Designing a minibinder for the UPF0102 protein DHU75_00955

The target is DHU75_00955, a UPF0102 family protein from Bacteroidales.

Target sequence: MIDKRQFVGKKGENAACDYLIKQGHDILFRNWRASHREIDIISIKDGILHIVEVKSKTAPIMVEPIFNVNKSKQKNLEMAAKSFLNSKARYKLPQDLEVVFDVISVIFENDNMHIEYYPQAYIPTYV

The starting binder, 72 residues long: PEIPERYRVDPDEFTDDPESVEEFFVVIYLAIEDGAITREEARAFRDELYAVIDSAEAAKALYRRFEARAAQ

Folding the sequences together gives this model.
Amino acid sequence: MIDKRQFVGKKGENAACDYLIKQGHDILFRNWRASHREIDIISIKDGILHIVEVKSKTAPIMVEPIFNVNKSKQKNLEMAAKSFLNSKARYKLPQDLEVVFDVISVIFENDNMHIEYYPQAYIPTYV
Amino acid sequence: PEIPERYRVDPDEFTDDPESVEEFFVVIYLAIEDGAITREEARAFRDELYAVIDSAEAAKALYRRFEARAAQ
């Protein structure tokens, strides 16, 4: 039996990637991992490196992503970004890229899907 | 003509560990930025790379196709 949460999360991530592409992003990595940490999407647009967290939810319960940001999850994402910024992949990219942290909320309601993009949802302490 | 050095990775260093091809994802992007391939082509290369990310042999073959395309 297919895990419904895996299916919803994968569908939400695909939709977030498609949305970012339509907004002019080039997708660099999906599900980038270092040790126990993962970044959902890493993209580049106009010389800015975007570290993107995708949040998928099924309606009717909708809350703003900023109010639901767990401090522990924010710290984990910042640590994952630090790992990426020290990777061989990062050093092959241009050195003067600015780094921002985005959230994309994908909300499923029956057969409908709504995307809310929150660029620079928080200011990282380490970038 | 040879592929520019900034797009070069050593495909003989690819292993069955997905980490070994991370620089390949980056050079696909760099090829877009320089106009060597289109965004549609880059998307296709990226999707193919994810499909073969755990096979050094397949990733190496894909890199050679990328290299040939980017050199045109």

The site on the target takes in strand residues D26 to R30, W32 and I44, helical residues I21, K88, A89 and K92, and loop residues G24, H25 and L93. The binder faces it mainly with its first two helices.

Every structure and every effect on binding described here comes from computation, with no experiment behind it. Each trial mutates the current lead, the best binder so far, which at first is the starting design.

1. What happens with V9E and V26W? The binder's loop residue V9 only grazes target K92, while its V26, in helix 1, nestles among target F29, A89, K92 and L93. Prediction: the pair is expected to hurt badly. No reliable binding pose emerges. Tryptophan may be too large for the space valine fills, though V9E could share the blame.

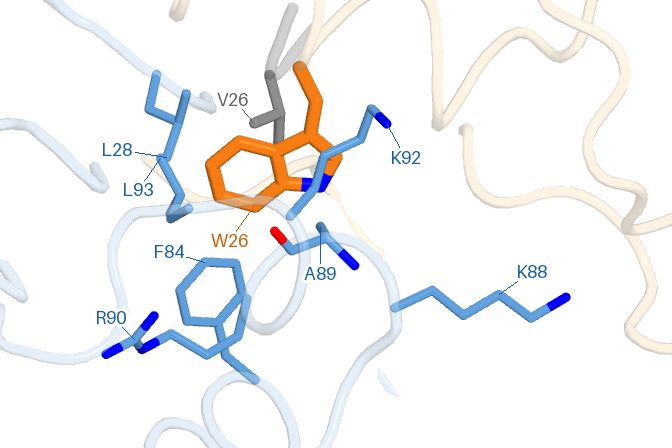
V26W overlaid on the earlier pose near target A89, K92 and L93, with the old side chain gray, the new one orange and target residues blue. The close-ups each come from a single predicted structure, whose polar contacts are dashed; some don't hold up in repeat predictions, and the text doesn't count them.

2. What if V26W comes with R46K instead? Binder V26 sits in that same cluster, and R46, in helix 2, rests on target I27 and hydrogen-bonds to its backbone. Prediction: this too is expected to hurt severely, and the binder cannot be placed with confidence. The shared tryptophan is the natural suspect, although lysine may also be a poor substitute for arginine's broad hydrogen-bonding group.

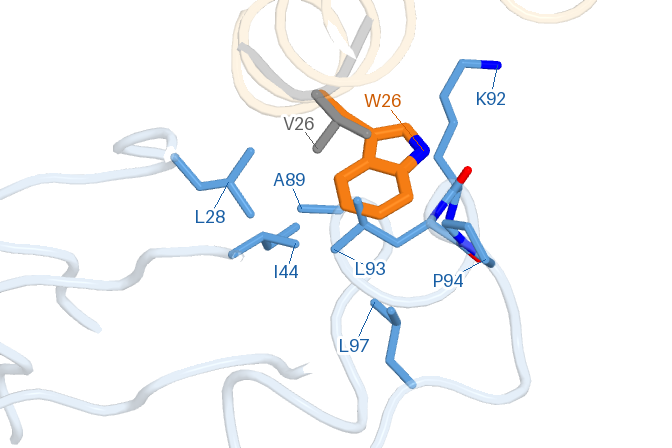
V26W overlaid on the earlier pose near target L28, I44, A89, K92 and L93.

3. How do V26Q and R43V fare? Binder V26 meets largely nonpolar surface around target F29 and L93, and R43, in helix 2, leans on target I21. Prediction: they are expected to hurt greatly. There is no dependable pose to inspect, but burying glutamine's polar amide without hydrogen-bond partners would plausibly be costly.

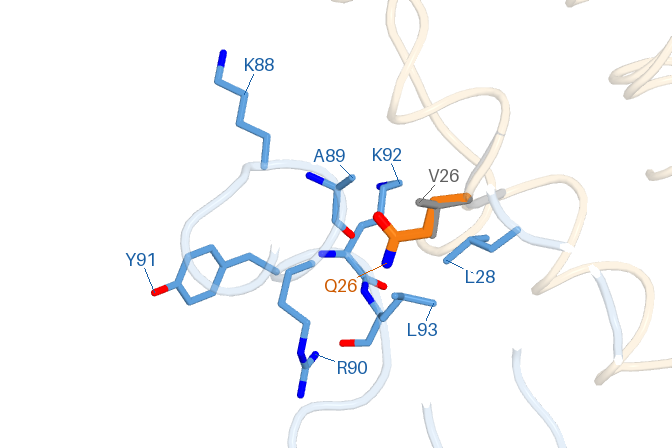
V26Q overlaid on the earlier pose beside target L28, A89, K92 and L93.

4. What do R8Q, I32F and R39E do together? The binder's loop residue R8 hydrogen-bonds through its backbone to target K92. Its I32, in helix 1, brushes target D26, with which its R39, in helix 2, forms a salt bridge. Prediction: expect them to hurt a great deal. The binder finds no convincing position. R39E puts an acid where a base paired with an acid, so repulsion is a likely contributor.

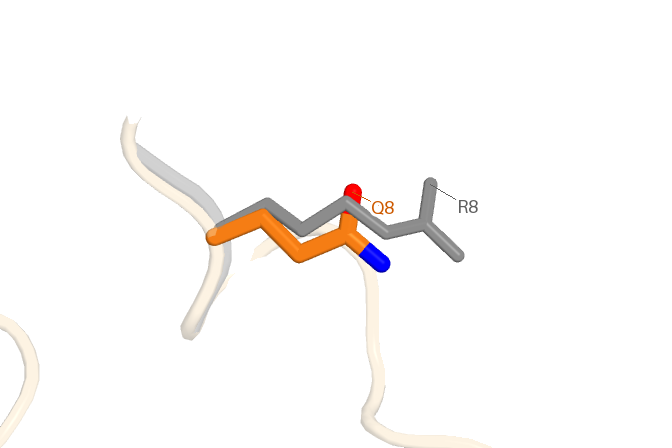
R8Q overlaid on the earlier pose, with no target residue near enough to draw.

5. What about E23W and F25I, both in helix 1? Binder E23 lies against target K88 and K92, and binder F25 against target F29. Prediction: binding is expected to be badly hurt, with no trustworthy pose. Tryptophan may crowd the lysines, or isoleucine may fail to replace the contact between two aromatic rings.

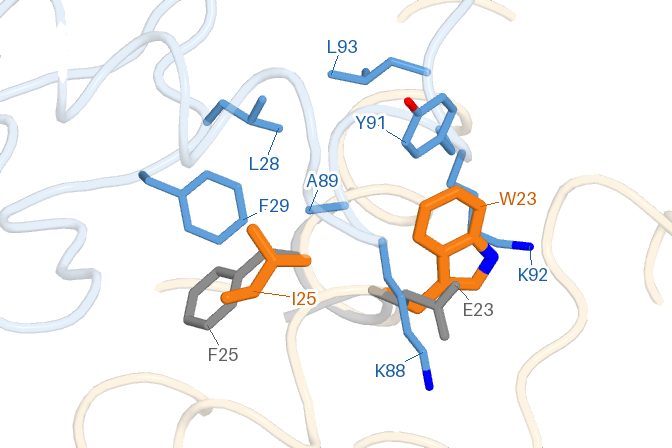
E23W and F25I overlaid on the earlier pose near target F29, K88 and K92.

6. How does F25Y do alongside R39E? Binder F25 touches target F29, and binder R39 pairs with target D26. Prediction: the combination is expected to hurt sharply, and the binder's placement is uncertain. The charge reversal is again a likely cause, so this says little about tyrosine's added hydroxyl.

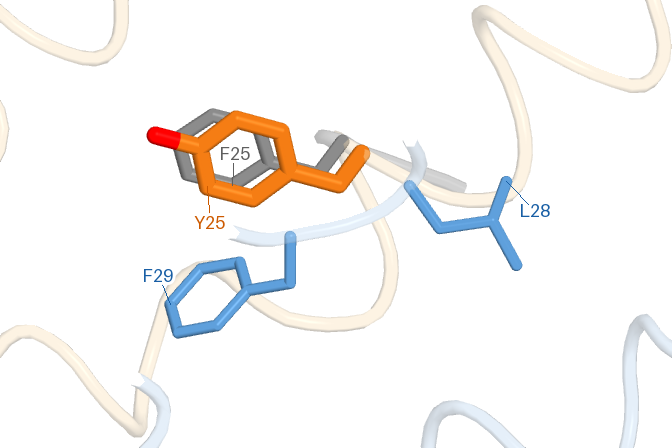
F25Y with target L28 and F29.

7. What follows from E22H and E23R? In helix 1, E22 lies on target F29 and W32 and hydrogen-bonds to the latter, while its neighbour E23 meets target K88 and K92. Prediction: these mutations are expected to hurt heavily. No clear pose results. Arginine would bring positive charge toward the lysines, and histidine may not preserve the hydrogen bond.

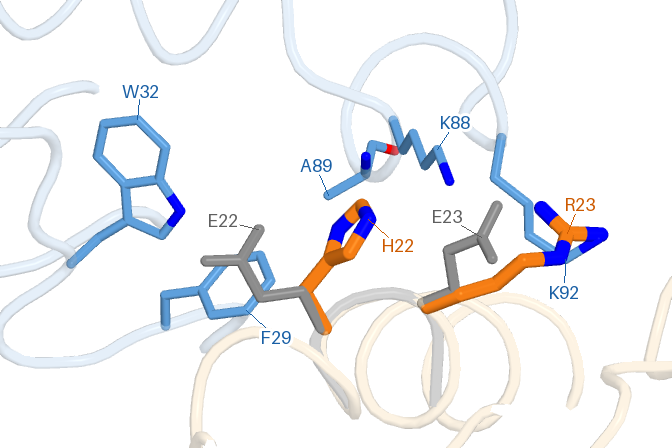
E22H and E23R overlaid on the earlier pose near target F29, W32, K88 and K92.

8. What comes of R6Y and R8Y in the binder's opening loop? R6 skims target K92, and the backbone of R8 hydrogen-bonds to that lysine. Prediction: the two tyrosines are expected to hurt badly, leaving no reliable pose. The contacts do not explain this, since a backbone bond needs no particular side chain.

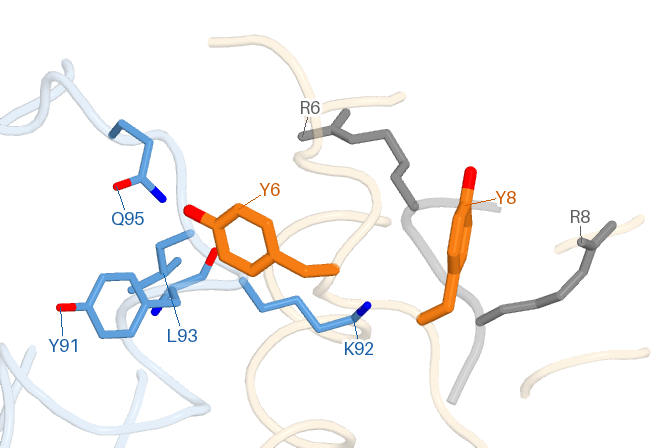
R6Y and R8Y overlaid on the earlier pose near target Y91, K92, L93 and Q95.

9. Where do I32K and R43Q take the design? Binder I32 has only a glancing contact with target D26, and binder R43 rests on target I21. Prediction: this pair is expected to help, and both mutations enter the current lead. Binder K32 forms a salt bridge with target D26, while Q43 now hardly reaches target I21. Binder R39 also gains hydrogen bonds to the backbone of target I21 and H25, plus contact with target G24. The added charge pairing is the likeliest reason, though neither mutation is tested alone.

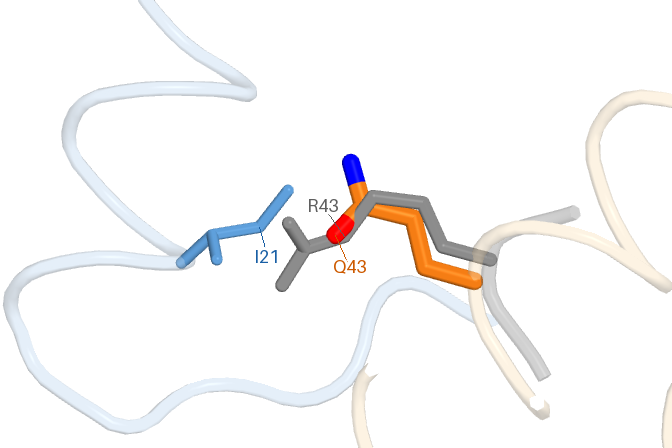
R43Q with target I21.

10. What is the effect of E22I and I53T? Binder E22 touches target F29 and hydrogen-bonds to target W32, while the binder's loop residue I53 lies against target K4. Prediction: they are expected to hurt greatly. The pose shifts. Binder I22 meets target W32, F84 and A89 but makes no hydrogen bond, and T53 has no lasting contact. Binder V26 also loses target F29, and binder Y29 loses target L93. A new salt bridge from binder E13 to target K88 apparently cannot offset these losses.

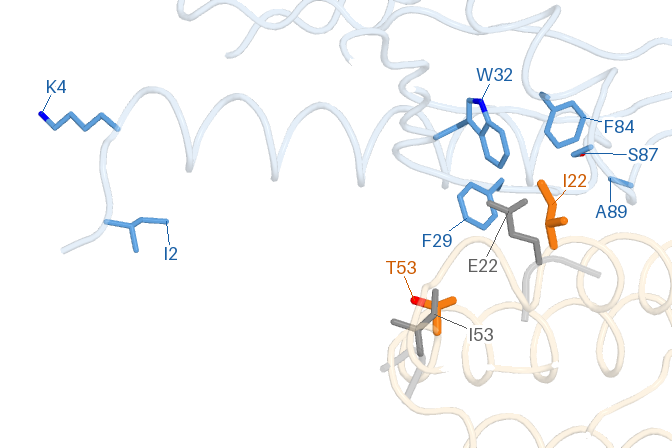
E22I and I53T with target K4, F29, W32, F84 and A89.

11. How does the binder take V26R, R39H and Y50F? Its V26 occupies the nonpolar cluster, and its R39 engages target D26 and the nearby backbone. Y50, in helix 2, touches target I2 and F7 and hydrogen-bonds to the backbone of target R30. Prediction: the trio is expected to hurt severely, and no credible pose remains. Arginine probably fits valine's place poorly, histidine is shorter than arginine and mostly uncharged, and phenylalanine lacks tyrosine's hydroxyl.

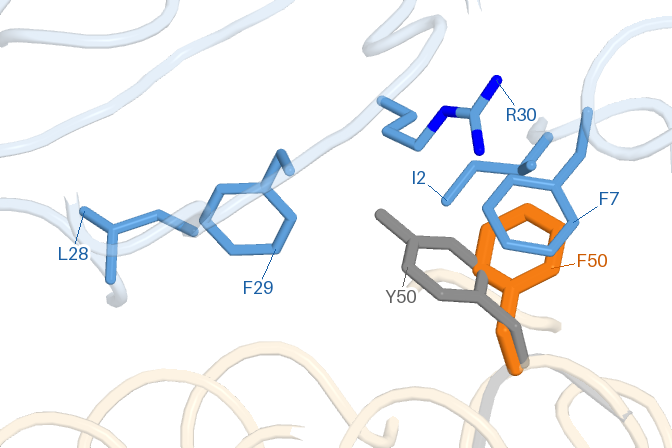
Y50F overlaid on the earlier pose near target I2, F7 and R30.

12. What should we expect from D17S, E33Q and Y50D? The binder's loop residue D17 has no consistent target contact, and its E33, in helix 1, sits near the similarly charged target D26. Binder Y50 contacts target I2, F7 and R30. Prediction: together they are expected to help, so the current lead takes all three. In a shifted pose, binder Q33 grazes target D26 and binder D50 grazes target R30. Binder E19 gains contact with target K88, while R8 loses its backbone bond. Relief of acid-to-acid repulsion may explain the gain, and the tyrosine's contacts appear dispensable here.

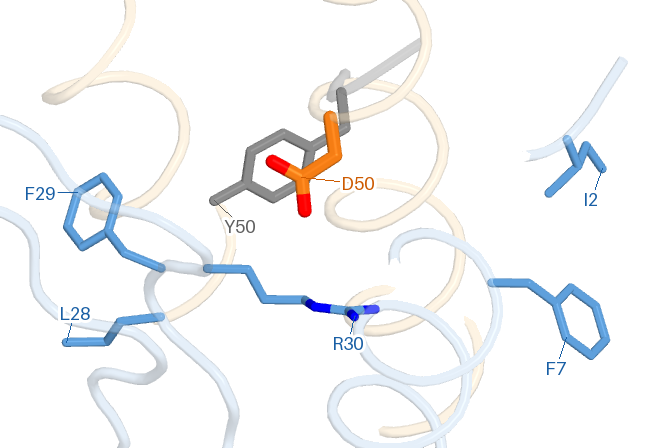
Y50D with target I2, F7 and R30.

13. What do Y29W and R46L bring? Y29, in helix 1, spans target D26, L28, I44 and L93. Binder R46 touches target I27 and L28 and hydrogen-bonds to the former's backbone. Prediction: they are expected to hurt a great deal. Binder W29 keeps the tyrosine's partners, adds target P94 and hydrogen-bonds to target D26. Binder L46, however, loses the backbone bond and scarcely reaches the strand. That loss may outweigh the additions, although tryptophan could carry its own cost.

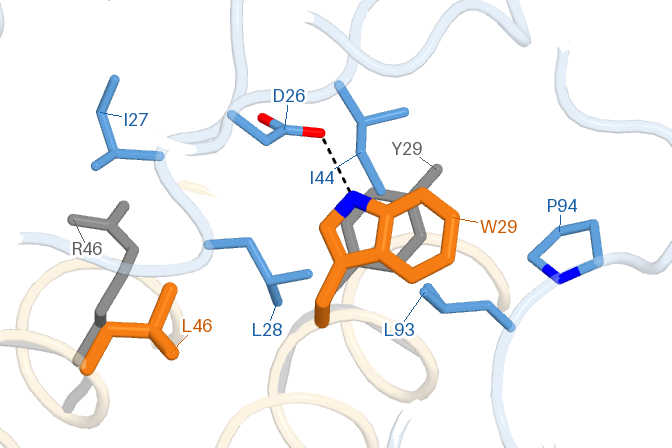
Y29W and R46L with target D26, I27, L28, I44, L93 and P94.

14. And F25D, K32N and Q33V, all in helix 1? Binder F25 lies on target F29, while binder K32 forms a salt bridge with target D26 and Q33 brushes that same acid. Prediction: expect these to hurt badly. No pose can be trusted. Trading an aromatic ring for an acid while also removing a favorable charge plausibly weakens two parts of the interface at once.

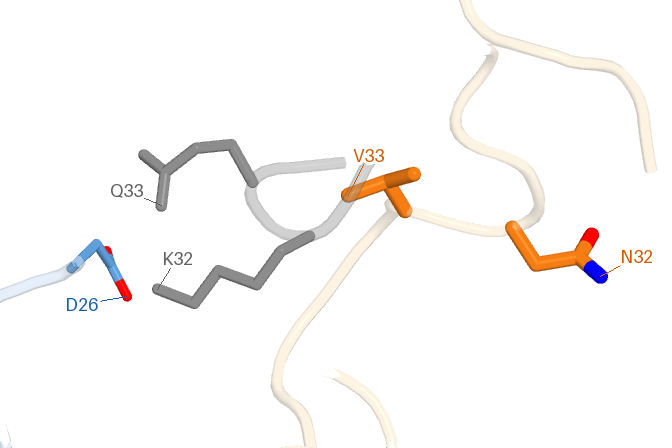
K32N and Q33V overlaid on the earlier pose beside target D26.

15. How do E22V and A70L compare with the current lead? Binder E22 touches target F29 and hydrogen-bonds to target W32, whereas A70, in helix 3, has no regular target contact. Prediction: the pair is expected to hurt. Binder V22 touches target F29, W32, F84 and A89, and L70 stays out of the interface. The binder's opening loop gains polar contacts, but helix 1 loses some packing against target F29, K88 and L93. As with isoleucine, extra nonpolar contact seems a poor exchange for glutamate's hydrogen bond.

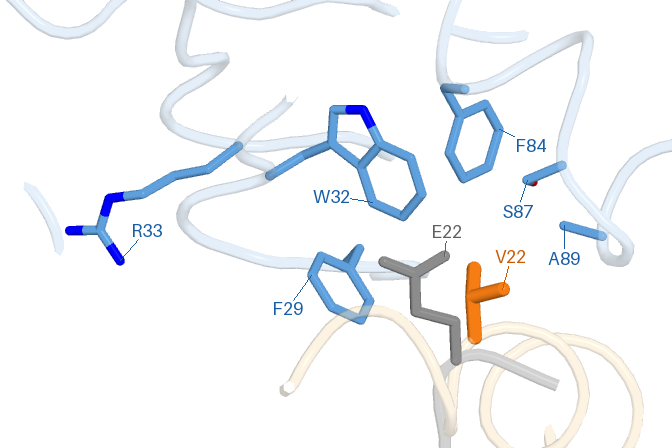
E22V with target F29, W32, F84 and A89.

16. What results from E5K and E23I? The binder's loop residue E5 makes no persistent target contact, and its E23 lies against target K88 and K92. Prediction: these mutations are expected to help, and both join the current lead. Binder I23 keeps both lysines and adds target A89, while K5 remains unengaged. Target K92 gains a backbone hydrogen bond from binder R6 and contact with binder L30, but loses binder V27. Isoleucine may suit the alanine and the lysines' hydrocarbon stems, though a contribution from E5K cannot be excluded.

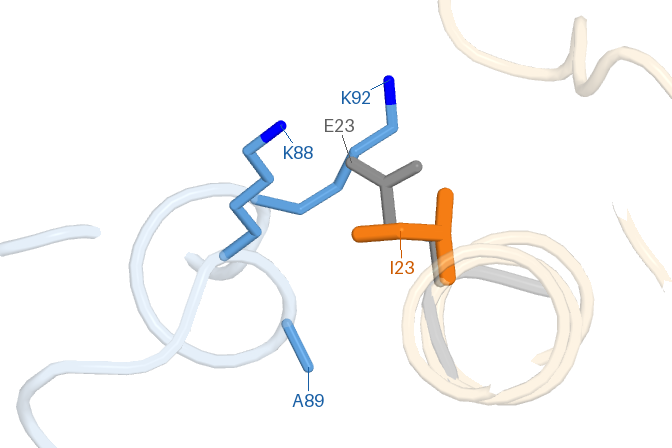
E23I with target K88, A89 and K92.

17. What happens with E19W and F25V in helix 1? Binder E19 rests on target K88, and binder F25 on target F29. Prediction: binding is expected to be greatly hurt. Binder W19 still meets target K88, and binder V25 touches target L28 and F29. Binder R8 and R46 gain hydrogen bonds, but R39 loses its bond to target I21, and binder L30 and K32 lose packing. Valine may be a poor stand-in for an aromatic ring, although the contacts single out no cause.

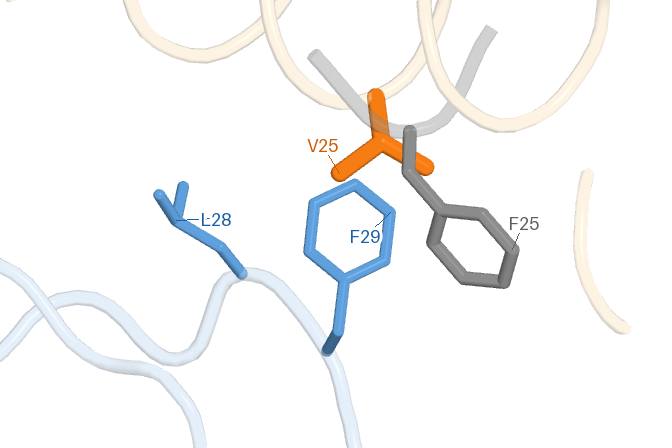
F25V with target L28 and F29.

The best design is the one from trial 16, carrying E5K, D17S, E23I, I32K, E33Q, R43Q and Y50D. Its interface is modelled with confidence, and its predicted binding is far better than that of the starting design.

Final sequence: PEIPKRYRVDPDEFTDSPESVEIFFVVIYLAKQDGAITREEAQAFRDELDAVIDSAEAAKALYRRFEARAAQ

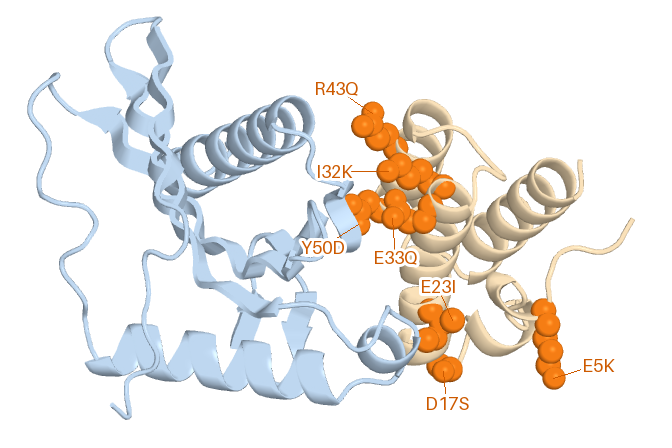
The whole final complex, with the target pale blue, the binder pale orange and side chains that differ from the start as orange spheres.

So what does this target want from a binder? Mutations always come in groups here, so each preference is an inference. The predictions favor a nonpolar face on helix 1: compact V26 among target F29, A89, K92 and L93, aromatic F25 against target F29, Y29 across target L28, I44 and L93, and I23 between the target's K88 and K92. Around that face they favor specific polar partners: binder E22 hydrogen-bonding to target W32, binder R46 reaching the backbone of target I27, and positive K32 and R39 pairing with target D26, with neutral Q33 nearby.

They disfavor designs with bulky or polar residues at binder position 26, an acid at 39, aliphatic residues at 22, or tyrosines at both 6 and 8, as well as every design tried that replaces F25 or R46. Above all, the predictions favor keeping the central packing and its flanking hydrogen bonds intact while complementing the negative charge of target D26.